# A nanobody against a PqqD family protein

A phenylalanine, set between a cysteine and a glycine on a short strand, is the landmark of this site, which also takes in a glutamate-rich helix. The target is a PqqD family protein from an uncultured Sphingomonas species, possibly just one domain of it.

Target sequence: MRISEDTLFARATSLLEAEVDDELVALDVKLGKCFGFNPVATSTWKLLAQTRSFAELRRELMEEYEVNAERCTEELAALLHELVETGLAEQVEAAADAR

Starting nanobody: EVQLVESGGGLVQAGDSLRLSCTASGRIPSGYSMAWFRQAPGKEREFVSVISLSGGGTDYADSVRGRFSISADSAKNTVYLQMNSLKPEDTAVYYCAVRQKSTGLLRRDPDDYDHWGQGTQVTVSS

Folding the sequences together gives this model.
Amino acid sequence: MRISEDTLFARATSLLEAEVDDELVALDVKLGKCFGFNPVATSTWKLLAQTRSFAELRRELMEEYEVNAERCTEELAALLHELVETGLAEQVEAAADAR
Amino acid sequence: EVQLVESGGGLVQAGDSLRLSCTASGRIPSGYSMAWFRQAPGKEREFVSVISLSGGGTDYADSVRGRFSISADSAKNTVYLQMNSLKPEDTAVYYCAVRQKSTGLLRRDPDDYDHWGQGTQVTVSS
């Protein structure tokens, strides 16, 4: 999976979610799997209530957390890759179709 | 490679406390999470608790939330499960498991875990 600044991400549509004691838990209804979210993953998930680019997500997380752009880029890319790999999120149309 | 050794199981009475340990040997790259699962005879393995060793965060099965506490000592490559207010239904073999490439997602499915320990028996008598 390739991620660039303009790569778009959105939530998958087959999920249920709940907060328990300020922790986010997601249930994939189709597969019957549950996932927990740490605070950064929770913030990212909330931002994905709308389709967002990688750059938008990074900008918002850097405003919320005191982290440099290099570290945020690495950690956010890894998180998004896992969200897509697990089916919790989707990569929406790659910008690289131009050539 | 990673090898996991559990310890601390035993026979206790209902209401007692017990502390399990899981020590990982070998390379522990950043991004690991370690979890406890349990299996009673004739039942499927059941998620108990997980802790991220890189980004923090913990998760617990509803049946143990508030009674069990997971913690880590990264200097010793060891994860602990403190089990308080034990009940007979907590009787099971407890397994430690580890998953690489952990980020902010905490996994409850045993199939998502890469390496497993041999288990330690916990028996809670009424």

Every structure here, and every gain, loss or tie, is a computational estimate rather than a measurement. Numbering is sequential along each chain. Swaps are always in the nanobody, and each trial is compared with the template, the best design so far. The first template has no reliably modelled binding pose.

## Trial 1: Thr58 to Ile

With Thr58 swapped to Ile in CDR2, the variant is predicted to bind about as strongly as the template. Neither has a dependable pose, so there are no contacts to compare. Thr58 stays.

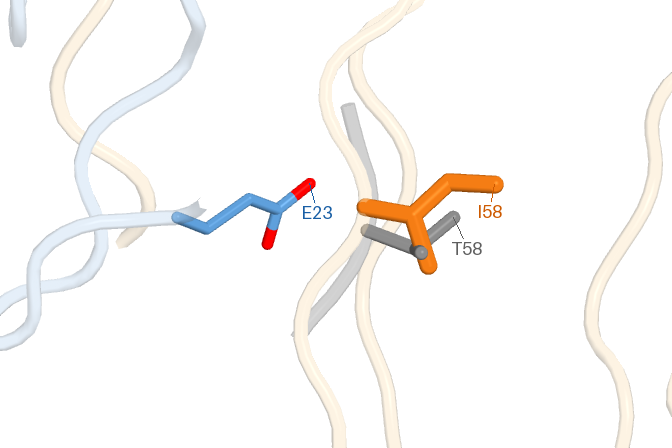
Thr58 to Ile near the target's Glu23, with the old side chain gray, the new one orange and target residues blue. The close-ups each come from a single predicted structure, whose polar contacts are dashed; the text goes by what most predictions agree on, which may be fewer bonds.

## Trial 2: Arg108 to Leu

Arg108 to Leu, in CDR3, greatly enhances predicted binding. A well-defined pose appears, with the leucine against the target's Cys34 and Phe35. This nonpolar patch probably suits a hydrocarbon side chain better than a charged one, which is costly to strip of water. The variant becomes the template.

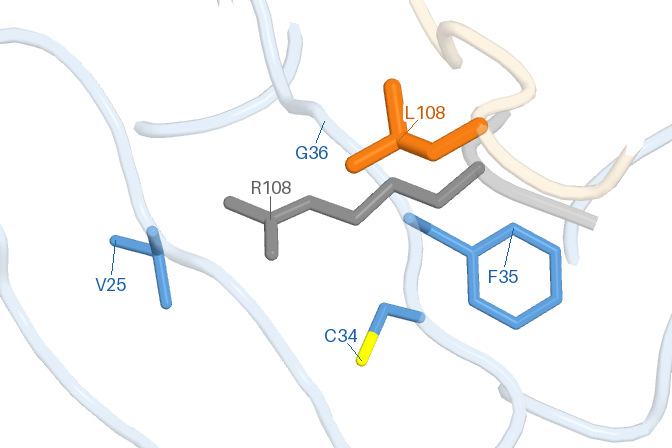
Arg108 to Leu, with the target's Val25, Cys34, Phe35 and Gly36.

## Trial 3: Arg107 to Thr

The Arg107 to Thr variant should bind far less tightly. In the template, this CDR3 arginine lies against the target's Phe35 and forms a salt bridge with Glu82, despite the like charge of Lys33 nearby. Threonine has neither the reach nor the charge, which may be why the pose becomes uncertain.

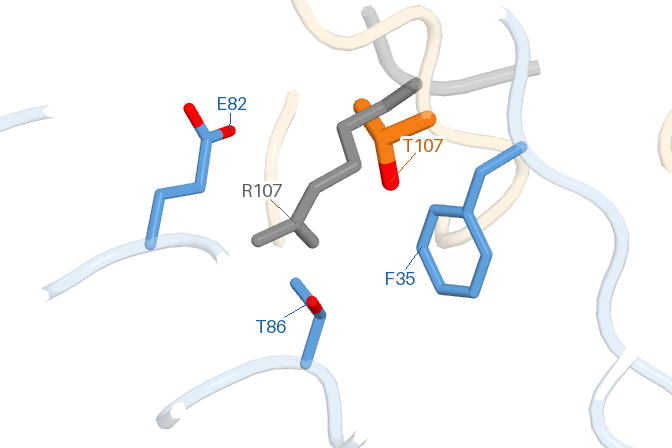
Arg107 to Thr, with the target's Phe35, Glu82 and Thr86.

## Trial 4: Leu108 to Ser

Where Leu108 is swapped to Ser, predicted affinity falls steeply. No clear pose remains, and small, polar serine is a poor cover for the target's Cys34 and Phe35. Leucine's advantage therefore seems to come from its nonpolar bulk, beyond simply removing arginine's charge.

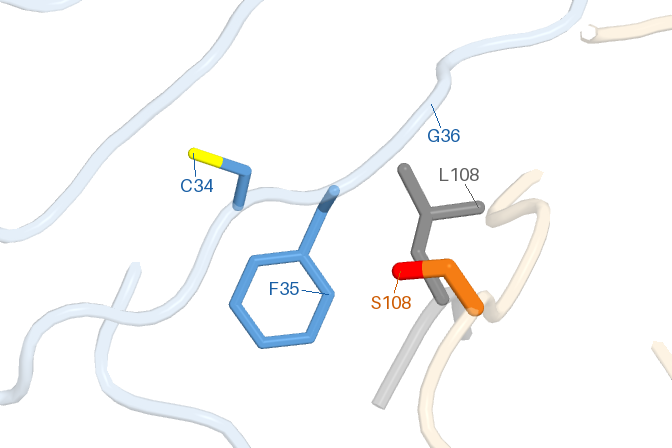
Leu108 to Ser, with the target's Cys34, Phe35 and Gly36.

## Trial 5: Leu105 to Met

Leu105 to Met looks like a step backward in the model. This CDR3 leucine nestles between strand and helix, among the target's Phe35, Phe37, Glu82, Leu83 and Leu88. Methionine trades Leu88 for Leu79 and Thr86, while the binder's Thr103 and Arg107 gain packing against Leu79 and Glu82, respectively. The added contact does not pay, perhaps because a compact, branched side chain fits this pocket better.

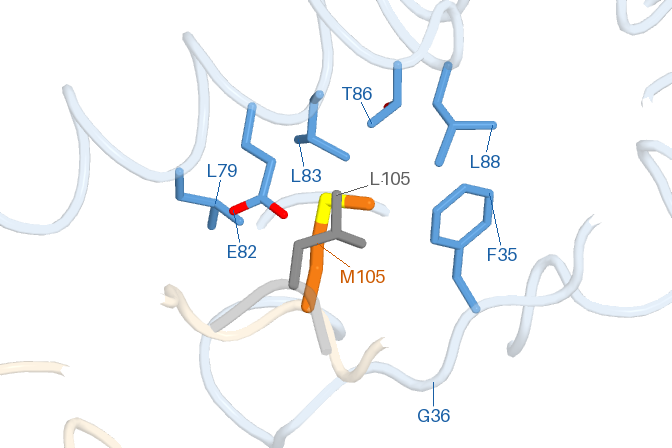
Leu105 to Met, with the target's Phe35, Leu79, Glu82, Leu83, Thr86 and Leu88.

## Trial 6: Thr103 to Tyr and Leu105 to Met

Together, Thr103 to Tyr and Leu105 to Met seem to hurt predicted binding badly. In the template, Thr103 of CDR3 rests on the target's Ala78 and Glu82 and hydrogen-bonds to the latter. Methionine alone kept a defined pose and this pair does not, suggesting that tyrosine is too bulky here.

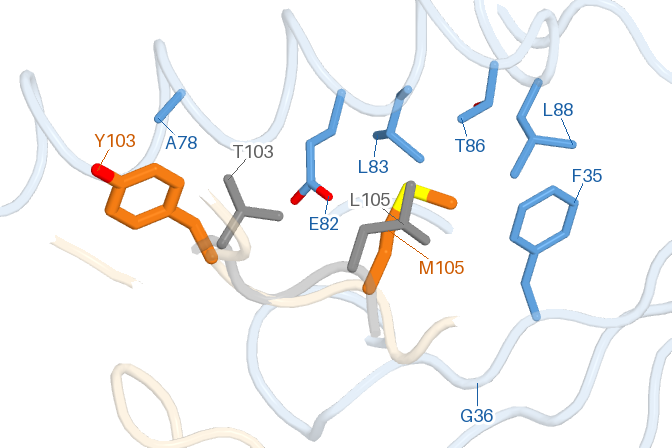
Thr103 to Tyr and Leu105 to Met, with the target's Phe35, Ala78, Glu82 and Leu83.

## Trial 7: Gly55 to Gln and Leu106 to Gln

Carrying Gly55 to Gln in CDR2 and Leu106 to Gln in CDR3, the variant is predicted to bind less strongly. Gln55 reaches the target's Glu75 but lacks the glycine's backbone hydrogen bond to Asn38. Gln106 keeps both the packing and the backbone pairing with the target's Gly36. Either swap could be responsible.

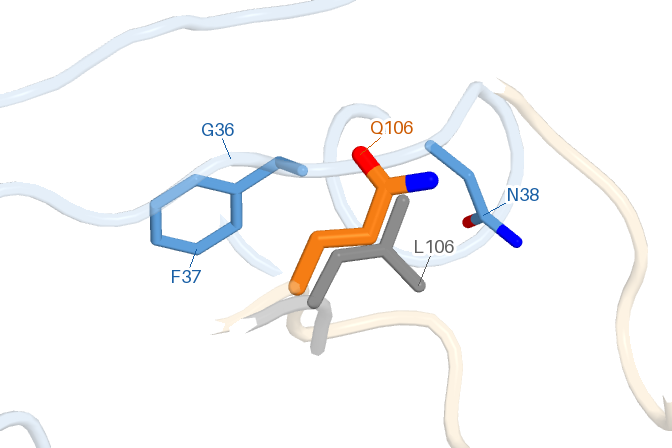
Leu106 to Gln, with the target's Gly36, Phe37 and Asn38.

## Trial 8: Gly55 to Phe and Thr103 to Ser

With Gly55 to Phe and Thr103 to Ser, computed binding is enhanced. Phe55 retains the backbone hydrogen bond to the target's Asn38 and lays its ring over Glu74, Glu75 and Ala78; even glutamates offer nonpolar carbons to pack on. Ser103 preserves threonine's contacts. The ring is a plausible contributor, though the swaps are not separated here. Both enter the template.

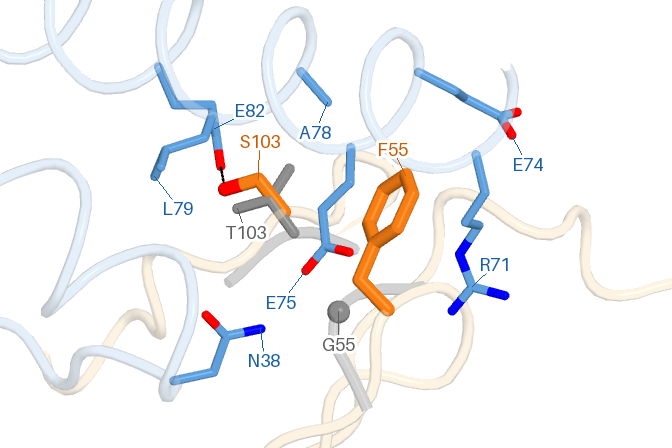
Gly55 to Phe and Thr103 to Ser, with the target's Asn38, Glu74, Glu75, Ala78 and Glu82.

## Trial 9: Ser103 to Lys and Leu108 to Val

The variant with Ser103 to Lys and Leu108 to Val should bind much less tightly. Its pose is unresolved. Lysine may be too long for serine's place against the target's Ala78 and Glu82, despite its complementary charge, and valine too short to cover Cys34 and Phe35. The blame cannot be divided.

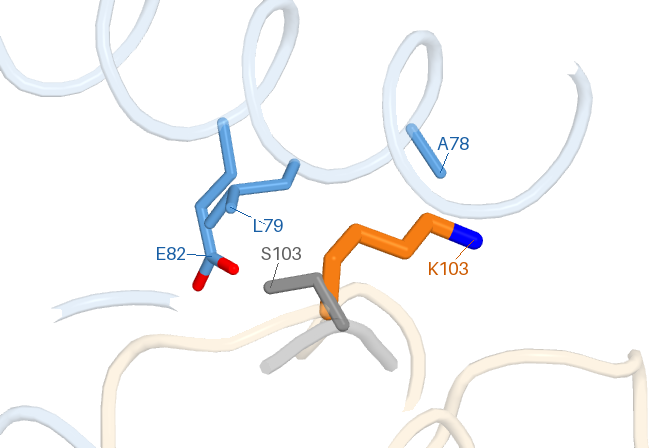
Ser103 to Lys, with the target's Ala78, Leu79 and Glu82.

## Trial 10: Leu105 to Tyr

Where Leu105 becomes Tyr, modelled affinity drops sharply. The model no longer settles on a pose. The pocket lined by the target's Phe35, Phe37, Leu83 and Leu88 probably cannot accommodate a large ring tipped with a polar hydroxyl.

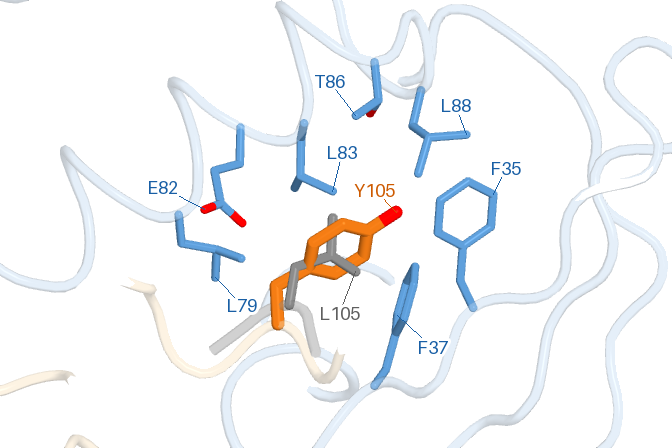
Leu105 to Tyr, with the target's Phe35, Phe37, Leu83 and Leu88.

## Trial 11: Asp109 to Ser

Asp109 to Ser, in CDR3, looks like a wash for predicted binding. Aspartate leans on the target's Lys33, whereas serine only grazes it, so this contact appears to matter little. The template keeps Asp109.

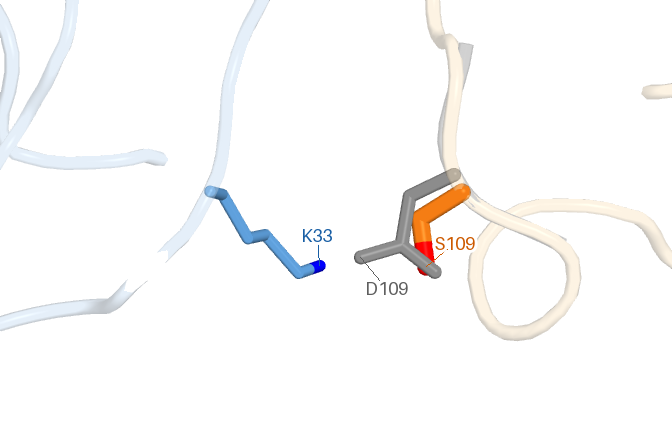
Asp109 to Ser, with the target's Lys33.

## Trial 12: Ser102 to Asp

Ser102 to Asp, also in CDR3, seems to help predicted binding. Serine only brushes the target's Ala78 and Glu82, and aspartate brushes Ala78 alone. These contacts do not explain the gain, though an effect on the loop's own shape is conceivable. Asp102 joins the template.

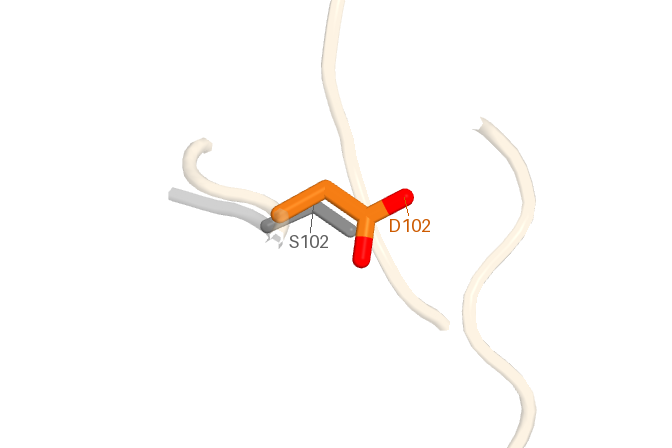
Ser102 to Asp, with no target residue close enough to be drawn.

## Trial 13: Gly104 to Leu

With Gly104 swapped to Leu, the variant is predicted to bind far less strongly. This CDR3 glycine makes a backbone-to-backbone hydrogen bond with the target's Asn38, while the leucine variant has no trustworthy pose. So close an approach may leave no room for a bulky side chain, or require glycine's backbone freedom.

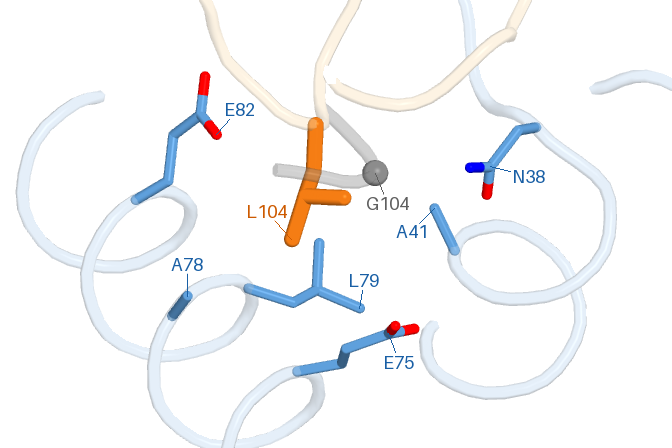
Gly104 to Leu, with the target's Asn38, Ala41, Glu75, Ala78, Leu79 and Glu82.

## Trial 14: Asp102 to Glu

Asp102 to Glu greatly diminishes computed binding. Both acids merely skim the target's Ala78, and the binder's Phe55 even gains a contact with Arg71. The contacts leave the loss unexplained, but negative charge alone evidently does not account for aspartate's advantage.

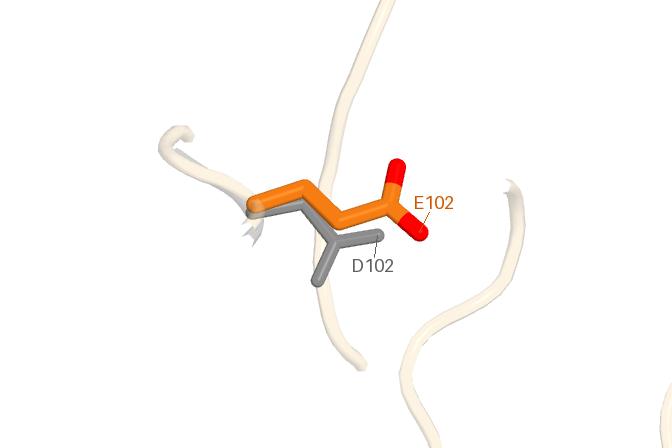
Asp102 to Glu, with no target residue near enough to appear.

## Trial 15: Gly104 to Leu and Arg107 to Met

The variant combining Gly104 to Leu and Arg107 to Met should bind far less tightly. No firm pose emerges. Methionine cannot reproduce arginine's salt bridge to the target's Glu82, but Leu104 was enough to unsettle the pose by itself, so this trial says little about position 107.

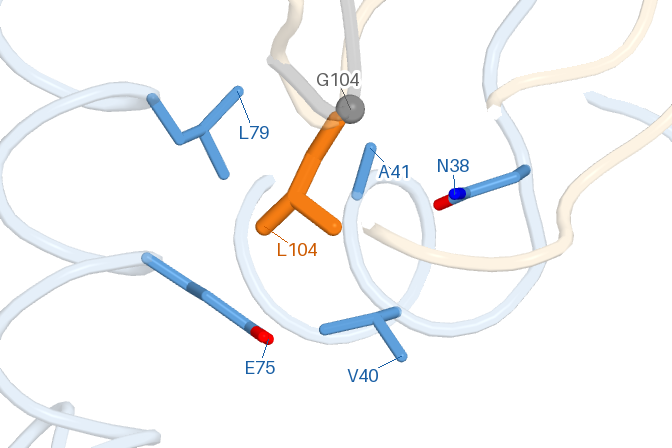
Gly104 to Leu, with the target's Asn38, Val40, Ala41, Glu75 and Leu79.

## Trial 16: Asp59 to Ile

Where Asp59 of CDR2 becomes Ile, predicted affinity is roughly preserved. Aspartate scarcely reaches the target's Gly36; isoleucine packs against Glu23, Val25 and Gly36, and the binder's Arg65 meets Val20. However, the binder's Ser103 loses its hydrogen bond to Glu82, so gains and losses may cancel. Asp59 stays.

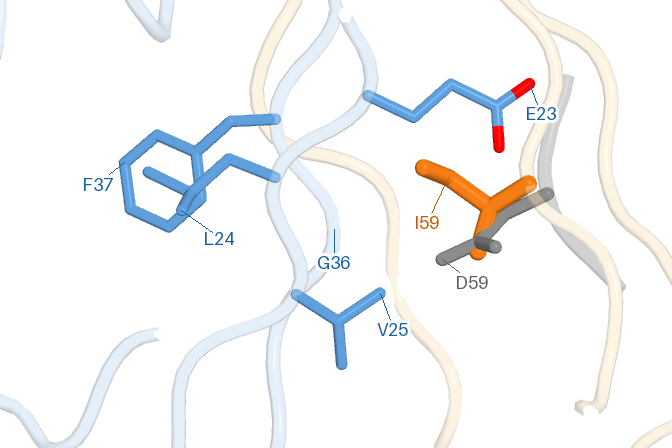
Asp59 to Ile, with the target's Glu23, Val25 and Gly36.

## Trial 17: Phe55 to Gly and Ser103 to Thr

Phe55 to Gly with Ser103 to Thr looks like a large step backward in the model. These reversions remove the ring from the target's Glu74, Glu75 and Ala78, leaving glycine in faint contact with Asn38. Thr103 keeps the hydrogen bond to Glu82 and adds Leu79, and the binder's Arg107 gains packing on Glu82. The missing ring is the likelier cause, though it is not isolated.

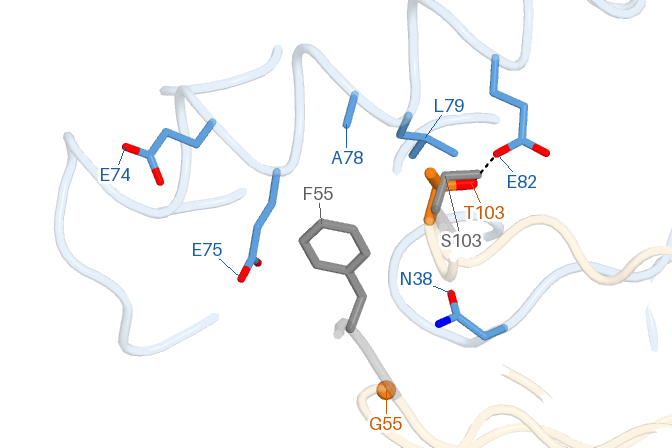
Phe55 to Gly and Ser103 to Thr, with the target's Asn38, Glu74, Glu75, Ala78, Leu79 and Glu82.

## Trial 18: Asp59 to Ala and Leu105 to Phe

Asp59 to Ala with Leu105 to Phe seems to hurt predicted binding. Ala59 trades a marginal contact with the target's Gly36 for one with Glu23. Phe105 keeps all of leucine's partners and adds Thr86. A poorer fit for the larger ring would agree with the other swaps at 105, but alanine may share the blame.

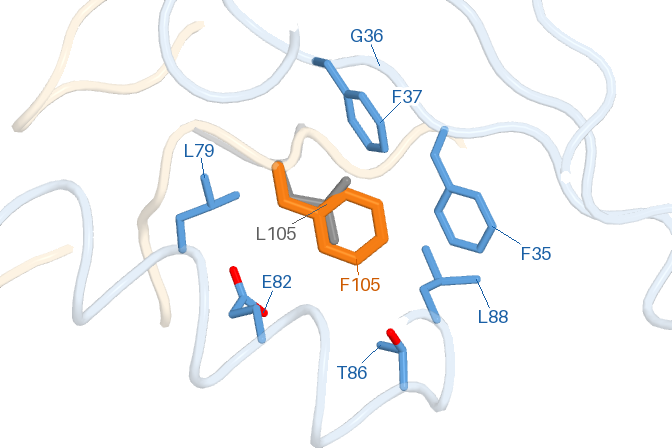
Leu105 to Phe, with the target's Phe35, Phe37, Leu79, Glu82, Thr86 and Leu88.

## Trial 19: Phe55 to Leu

With Phe55 swapped to Leu, the variant is predicted to bind less strongly. Leucine keeps the target's Glu75 but loses Glu74 and Ala78, and the binder's Gly56 loses a backbone hydrogen bond to Asn38. This single swap suggests that the ring's broad face matters beyond hydrophobicity alone.

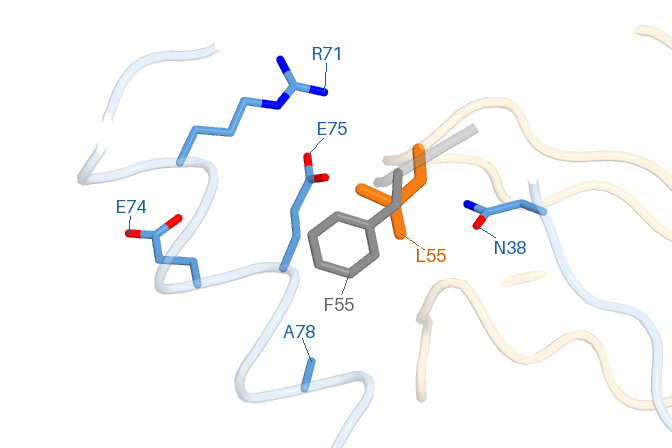
Phe55 to Leu, with the target's Asn38, Arg71, Glu74, Glu75 and Ala78.

## What the target asks of a binder

The best design is the template from trial 12, carrying Gly55 to Phe, Ser102 to Asp, Thr103 to Ser and Arg108 to Leu. It has a confidently modelled interface and is predicted to bind far better than the starting nanobody.

Final nanobody: EVQLVESGGGLVQAGDSLRLSCTASGRIPSGYSMAWFRQAPGKEREFVSVISLSFGGTDYADSVRGRFSISADSAKNTVYLQMNSLKPEDTAVYYCAVRQKDSGLLRLDPDDYDHWGQGTQVTVSS

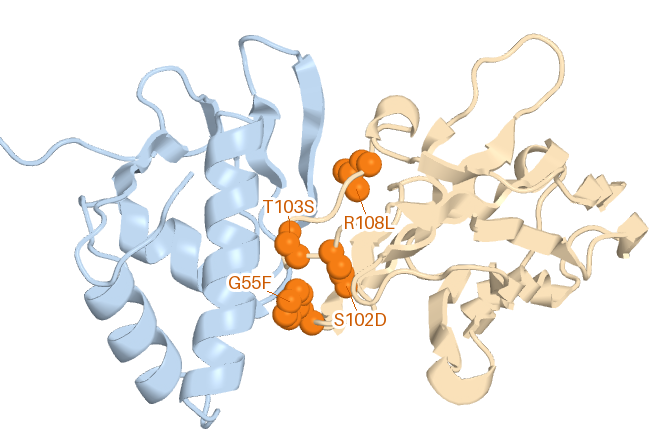
The whole final complex, with the target pale blue, the binder pale orange and side chains that differ from the start as orange spheres.

The predictions favor a CDR3 that grips the target's Phe35 with Leu105, Arg107 and Leu108, and pairs its backbone with Asn38 and Gly36 through Gly104 and Leu106. Along the helix, they favor a broad ring at binder position 55, a small hydroxyl side chain at 103 and, for unclear reasons, aspartate at 102.

Complementary charges complete the modelled interface. The binder's Arg99 and Arg107 pair with the target's Glu82, Lys101 with Glu85, and Asp112 with Lys33, although of these only Arg107 is varied.

The predictions argue against bulk at binder positions 103 and 104, larger or unbranched replacements for Leu105, threonine at 107, polar or charged residues at 108, and glutamate at 102. Positions 59 and 109 appear more forgiving. Throughout, the predictions favor side chains that fit their site over those that simply touch more of it.